The target is a DUF6809 family protein from Pseudoflavonifractor capillosus: MDTIIKMLFDNGDSSYFADTLSPEYQTAAEKLNPYLTRIKQELGSSFFESLYDALLELNDIENFYFFQKGVKIGGNLLLEIVDYPSKD

The starting binder is a nanobody, numbered sequentially along its chain: QVQLQESGGGLVQPGGSLRLSCIASGRTSSIQEMGWFRQVPGKERTFVSGIRWDNGKTYYVNSVKGRFTISRDRAKNTVYLQMNSLKPEDTAVYYCAALDKLTGIVYWGQGTQVTVSS

Structure prediction before any mutation:
């Protein structure tokens, strides 16, 4: 059974092109490109593909972990706000 | 690395239809979203439509909603843009784009010209 948090994570309400085309994001992304290019050139396509797959798997796990953690922190914050007396 | 090749552009009268295709090759397993941008001379590229590669969710700029339909064939690594009810303001070079899931790098095709003129 998929959780509501997993469903929210999997379903964005806007195109990723809109989210990833900011100058700041693109500047950071372009810094990576020459290193990836050099790795492929010097260590070959098989090594590059193995590295890329490993990084992608880790990235997927971390993205969901931190998304879920953020949602849970927000939920706990809301519960503390609701439980506190509003007197003073 | 991802290479993109567009096809299907051409000259069409207002109200007509065209279907664009874009074939992706190279490291296609890391594609998160594919889409179409368009550019008129002297202006920046603007988003037209996108499709999430894994779940097929689609996105459109307001000016093309109801007229354009994006679709994909994952087996062929191909994205399509069906353009109906074309208007002169749709005239542009249309670029295929692919977004890399890990790095956020956007790969671009070379473009295909669409001209809507009487």

All structures and effects on binding described here are computed predictions, not laboratory measurements.

## Positions 99 and 104

Does the variant with leucine 99 to valine and glycine 104 to arginine hold onto the target as well as the starting design?

Yes, it is predicted to hold on better, and it becomes the running best. In CDR3, Val99 keeps leucine's contacts with target Phe17 and Thr20 but loses Tyr16. Arg104 retains glycine's backbone hydrogen bond to target Gln26 and adds packing against Tyr16 and Thr20. Its long side chain may cover surface that glycine leaves bare, though either substitution could explain the gain.

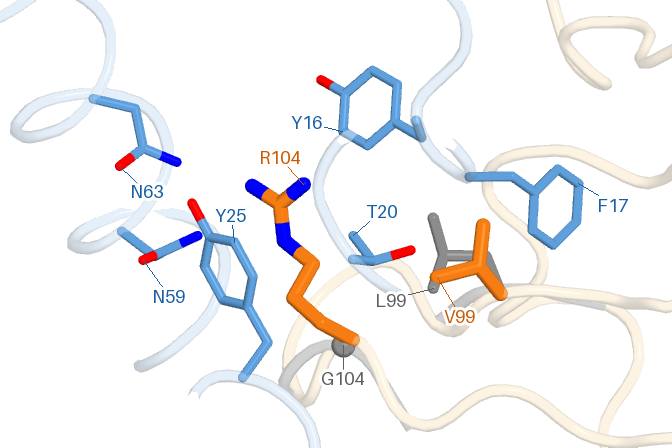
Glycine 104 to arginine and leucine 99 to valine near target Tyr16, Phe17 and Thr20, with old side chains gray, new ones orange and target residues blue. These views use one predicted model apiece and draw its polar contacts as dashes; the description keeps to bonds found in a majority of the models.

## Positions 27 and 59

How do arginine 27 to alanine and tyrosine 59 to serine affect affinity?

Predicted affinity falls sharply, so neither is kept. In the running best, Arg27 in CDR1 forms a salt bridge with target Glu49 and touches Phe48 and Tyr52, while Tyr59 in CDR2 rests on target Ser14 and Ser15. The variant cannot be placed reliably, perhaps because the short replacements give up both patches.

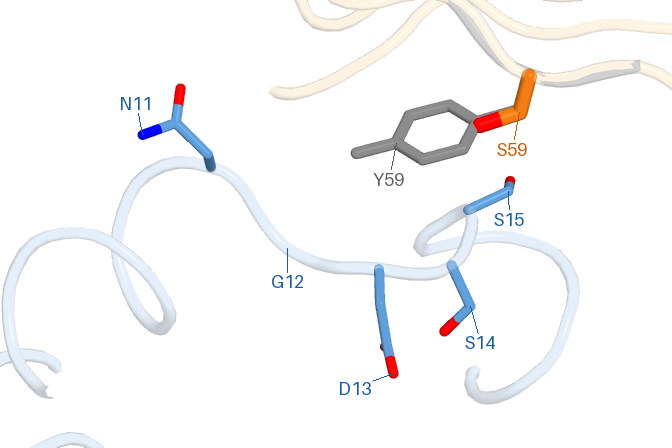
Tyrosine 59 to serine, overlaid on the earlier pose, near target Asp13, Ser14 and Ser15.

## Positions 30 and 105

Should I worry that serine 30 to arginine and isoleucine 105 to leucine might wreck binding?

No, predicted binding is about the same, and the running best stands. In CDR1, Ser30 only grazes target Tyr52, whereas Arg30 lies against it and forms a salt bridge with Glu49. Leu105 in CDR3 adds target Glu30 to isoleucine's contacts with Ala29 and Asn33. Binder Arg27, however, loses target Phe48 and Tyr52, so gains and losses may cancel.

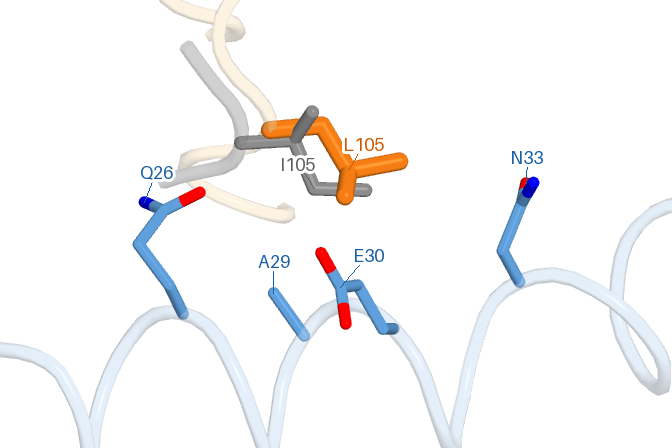
Isoleucine 105 to leucine beside target Ala29, Glu30 and Asn33.

## Positions 52 and 102

Is it true that arginine 52 to tyrosine and leucine 102 to arginine would impair recognition?

True, modelled recognition is badly impaired, and both are dropped. Arg52 in CDR2 hydrogen-bonds to the backbone of target Ser14 and touches Tyr16. Leu102 in CDR3 nestles among target Tyr52, Leu55, Leu56 and Asn59. A charge probably suits that largely hydrophobic patch poorly, but the variant has no dependable pose, and the substitution at 52 may contribute.

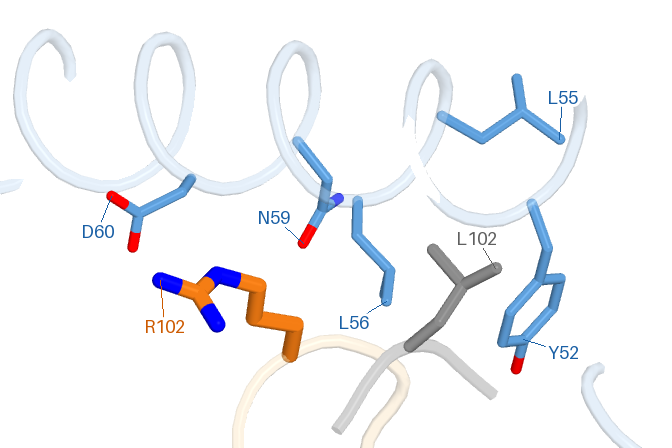
Leucine 102 to arginine among target Tyr52, Leu55, Leu56 and Asn59.

## Positions 30 and 101

With serine 30 to arginine and lysine 101 to arginine, does the binder hold on as well as before?

Yes, it is expected to hold on better, and both substitutions enter the running best. Where serine only brushes target Tyr52, Arg30 packs against it and forms salt bridges with Glu49 and Asp53. Arg101 in CDR3 touches target Leu56, as lysine does. Elsewhere, binder Arg104 gains a hydrogen bond to target Tyr16. Pairing with both acids may help, although Arg30 brings no net gain alongside Leu105 and cannot take sole credit.

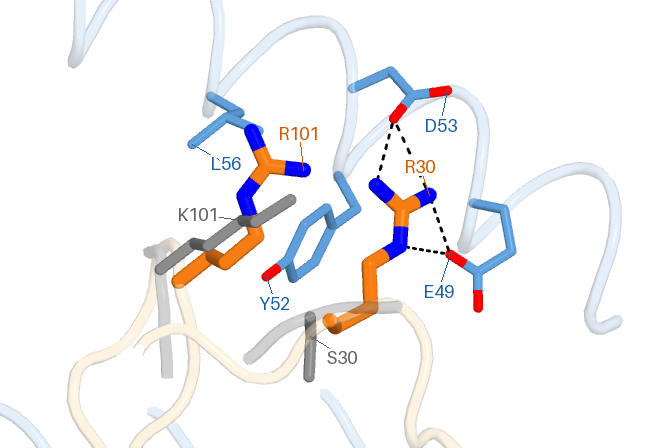
Serine 30 to arginine and lysine 101 to arginine near target Glu49, Tyr52, Asp53 and Leu56.

## Positions 59 and 104

What do tyrosine 59 to aspartate and arginine 104 to valine do to affinity?

Computed affinity drops steeply, and the running best stays. No trustworthy pose emerges. Valine cannot reproduce Arg104's side-chain reach across target Tyr16, Leu21 and Tyr25, which may matter. Aspartate removes the ring lying on target Ser14 and Ser15 and might repel nearby Asp13.

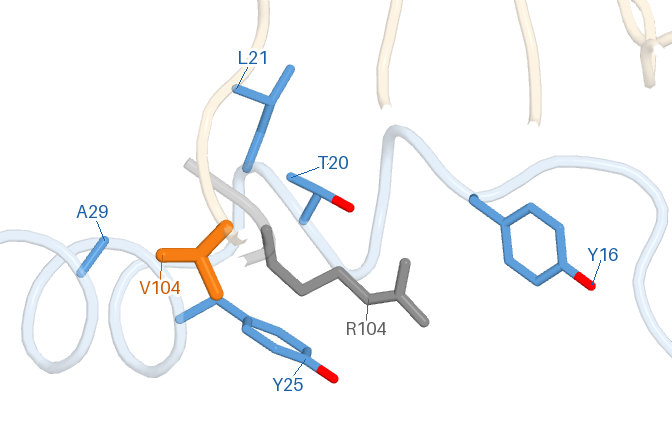
Arginine 104 to valine beside target Tyr16, Leu21 and Tyr25.

## Positions 32 and 59

Is there reason to worry about glutamine 32 to lysine with tyrosine 59 to leucine?

Yes, binding is predicted to worsen greatly, so the pair is discarded. Lys32 in CDR1 touches target Tyr16, as glutamine does, and Leu59 keeps target Ser14 and Ser15 while adding Asp13. Binder Val99 and Arg104 lose target Leu21, but other contacts form. The contacts do not explain so large a decline.

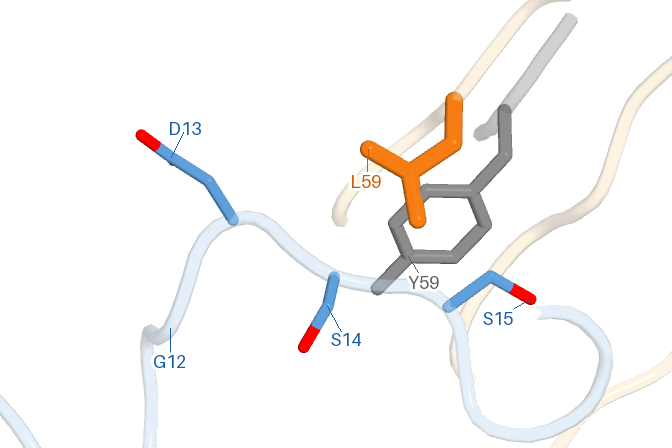
Tyrosine 59 to leucine against target Asp13, Ser14 and Ser15.

## Positions 59 and 100

Would tyrosine 59 to phenylalanine and aspartate 100 to asparagine impair recognition?

Yes, predicted recognition suffers severely, and neither carries forward. The changes are chemically small: position 59 loses a hydroxyl, and position 100 in CDR3, where aspartate hydrogen-bonds to target Tyr52, loses its charge. Either feature may matter, but without a reliable pose the cause stays open.

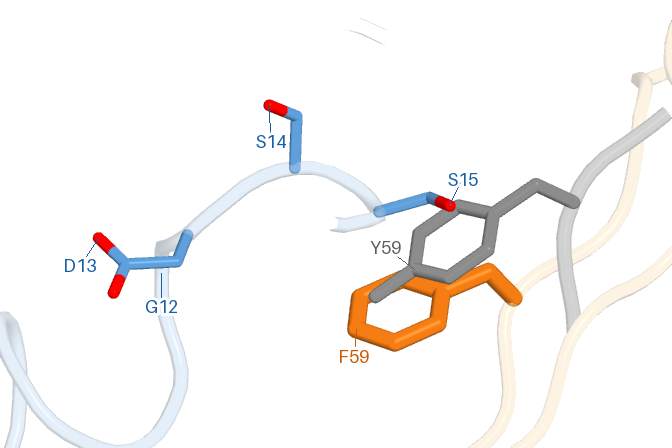
Tyrosine 59 to phenylalanine near target Gly12 through Ser15.

## Positions 29 and 52

Does the variant with serine 29 to glycine and arginine 52 to glutamine keep its hold on the target?

Yes, its predicted hold improves, making it the running best. Position 29 in CDR1 has no lasting target contact before or after. Gln52 keeps arginine's hydrogen bond to the backbone of target Ser14 but gives up Tyr16, and binder Tyr59 gains a bond to that same backbone. A smaller, neutral donor may fit this loop better, or glycine may let CDR1 relax.

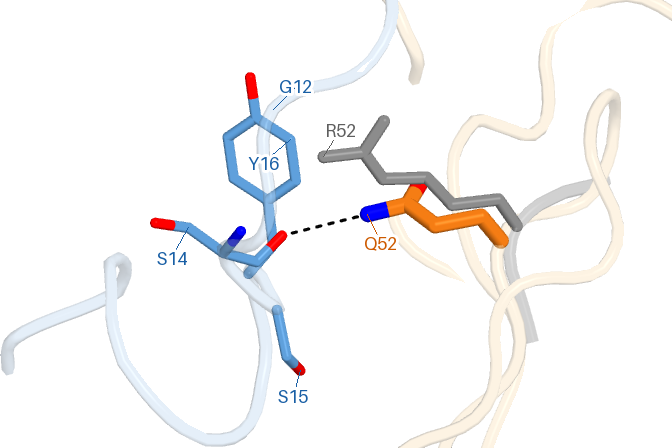
Arginine 52 to glutamine beside target Ser14, Ser15 and Tyr16.

## Positions 97 and 98

How does affinity respond to alanine 97 to methionine and alanine 98 to methionine?

Modelled affinity decreases greatly, so both alanines stay. At the base of CDR3, Ala97 sits against target Phe17 and Ala98 skims it. Neither methionine makes a steady target contact, the pose shifts, and binder Arg27 loses its salt bridge to target Glu49. There seems to be too little room for the combined bulk.

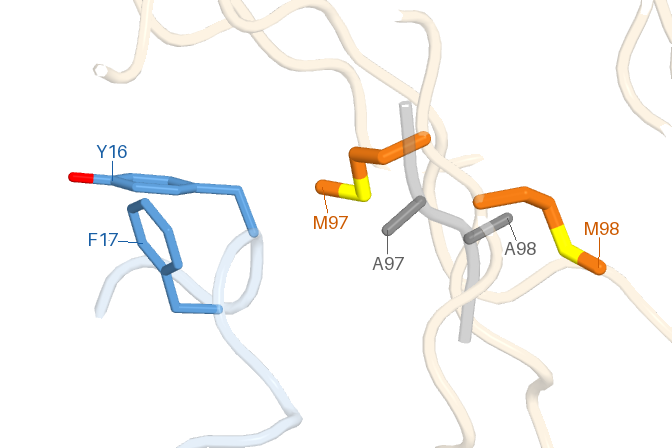
Alanines 97 and 98 to methionine near target Tyr16 and Phe17.

## Positions 33 and 59

Should I fear for binding with glutamate 33 to tyrosine and tyrosine 59 to asparagine?

Yes, binding is expected to be far weaker, and the running best is unchanged. Glu33 in CDR1 hydrogen-bonds to target Ser15 and the backbone of Tyr16, and also touches Phe17. A bulky ring may disrupt those bonds, while asparagine at 59 would cover less of the same loop. The variant's placement is too uncertain to confirm either idea.

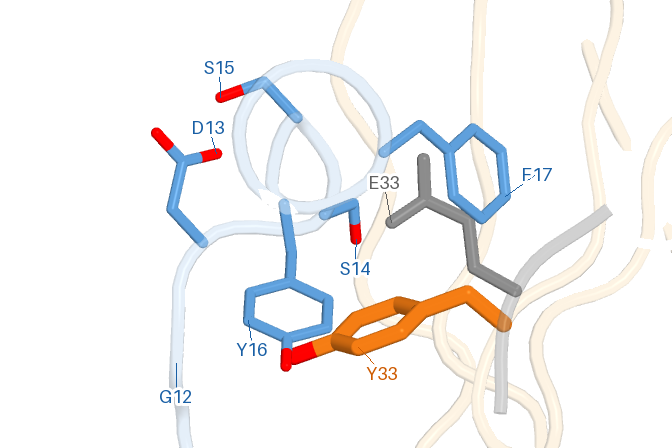
Glutamate 33 to tyrosine beside target Ser15, Tyr16 and Phe17.

## Positions 101 and 104

Is it true that arginine 101 to glutamate and arginine 104 to methionine would harm recognition?

True, computed recognition is much poorer, and both arginines remain. Glu101 still touches target Leu56 but brings negative charge toward a helix face bearing Asp53. Met104 keeps target Tyr16 and Tyr25, yet loses Leu21 and the hydrogen bond to Tyr16. Repulsion, the missing bond or both could be responsible.

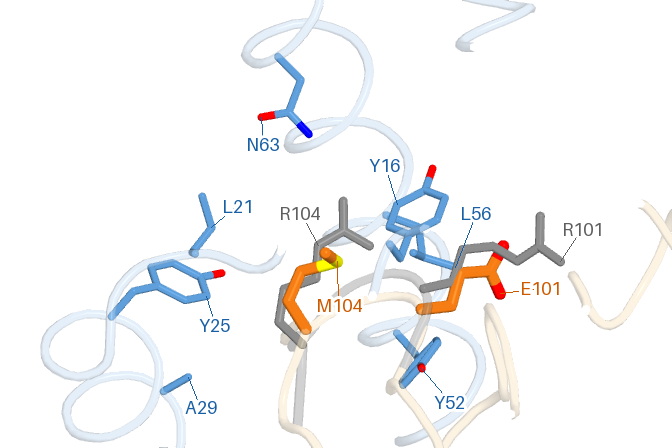
Arginine 104 to methionine and arginine 101 to glutamate near target Tyr16, Tyr25 and Leu56.

## Positions 59 and 98

Does the binder hold on as well with tyrosine 59 to tryptophan and alanine 98 to phenylalanine?

No, it is predicted to hold on less well, and the variant is set aside. Trp59 stays on target Ser14 and Ser15 but loses Asp13 and the bond to the Ser14 backbone. Phe98, like alanine, only grazes target Phe17, and binder Arg27 loses target Glu49 and Tyr52. The larger rings appear to add bulk without useful packing.

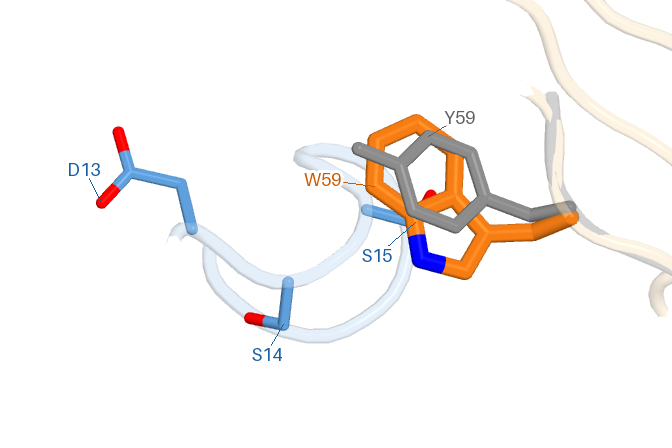
Tyrosine 59 to tryptophan near target Asp13, Ser14 and Ser15, with the old binder overlaid on the new pose.

## Positions 27 and 104

What is the effect on affinity of arginine 27 to lysine and arginine 104 to aspartate?

Predicted affinity is far lower, and neither is adopted. The variant finds no convincing pose. Lysine keeps the charge that pairs with target Glu49 but lacks arginine's flat end for lying against Phe48 and Tyr52. Aspartate is probably too short and polar to span target Tyr16, Leu21 and Tyr25.

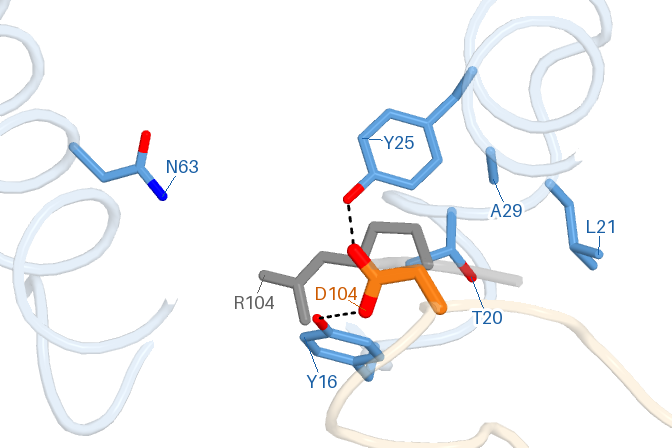
Arginine 104 to aspartate near target Tyr16, Leu21 and Tyr25.

## Positions 30 and 104

Should I be concerned about arginine 30 to serine and arginine 104 to glycine?

Yes, modelled binding weakens greatly, so the arginines are retained. Both substitutions restore starting residues. Ser30 still touches target Tyr52 but forfeits the salt bridges to Glu49 and Asp53. Gly104 trades target Tyr16, Leu21 and Tyr25 for a backbone hydrogen bond to Gln26. This suggests that at least one arginine matters considerably.

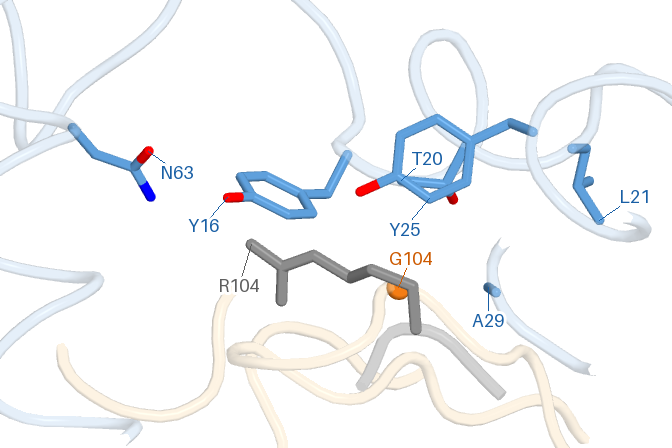
Arginine 104 to glycine beside target Tyr16, Leu21 and Tyr25.

## Positions 100 and 106

Would recognition suffer from aspartate 100 to phenylalanine and valine 106 to glutamine?

Yes, it is predicted to suffer heavily, and the running best stands. Phe100 loses aspartate's hydrogen bond to target Tyr52 and finds no steady partner. Val106 in CDR3 rests against target Phe17, which the more polar glutamine scarcely contacts. The variant thus appears to loosen two separate anchors.

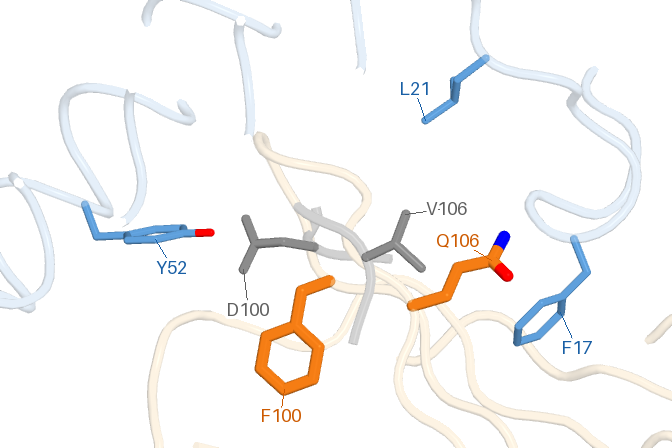
Valine 106 to glutamine and aspartate 100 to phenylalanine near target Phe17, Leu21 and Tyr52.

## The overall best design

Which design comes out ahead?

The variant combining Gly29, Arg30, Gln52, Val99, Arg101 and Arg104 is predicted to bind far better than the start, with moderate confidence in its modelled interface.

Its sequence is: QVQLQESGGGLVQPGGSLRLSCIASGRTGRIQEMGWFRQVPGKERTFVSGIQWDNGKTYYVNSVKGRFTISRDRAKNTVYLQMNSLKPEDTAVYYCAAVDRLTRIVYWGQGTQVTVSS

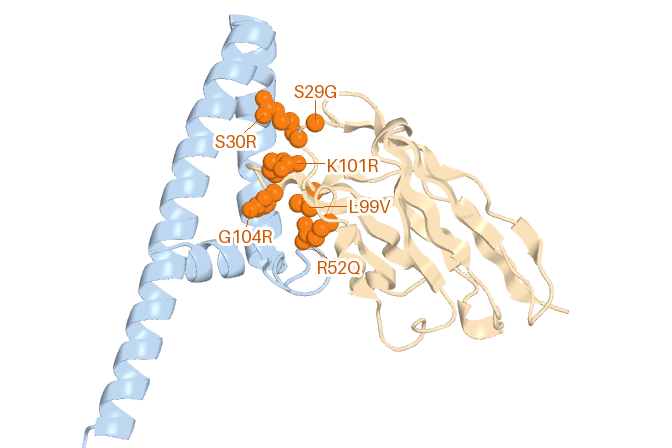
The whole final complex, with the target pale blue, the binder pale orange and side chains that differ from the start as orange spheres.

## What the target wants

What do the predictions favor in a binder?

Because substitutions come in pairs, preferences at single positions are inferences. Along the target helix running through Glu49, Tyr52, Asp53 and Leu56, the predictions favor long, positive side chains, with binder Arg27 and Arg30 meeting the acids and Arg101 lying on the leucine. Binder Asp100 supplies a hydrogen bond, and Leu102 provides hydrophobic packing.

At the target loop from Asp13 to Tyr16, they favor hydrogen-bonding side chains: binder Glu33, Gln52 and Tyr59. Target Phe17 is surrounded by nonpolar binder residues, namely framework Phe37 and Phe47 and the compact Ala97, Val99 and Val106. Binder position 104 does best with arginine, which offers both reach and hydrogen bonding across target Tyr16, Leu21 and Tyr25.

The predictions argue against replacing binder Tyr59, Asp100 or Arg104, since every variant that does so fares worse. They also disfavor pairs that remove Arg27, add bulk at 33, 97 or 98, put an acid at 101, or place charged or polar side chains at the hydrophobic positions 102 and 106.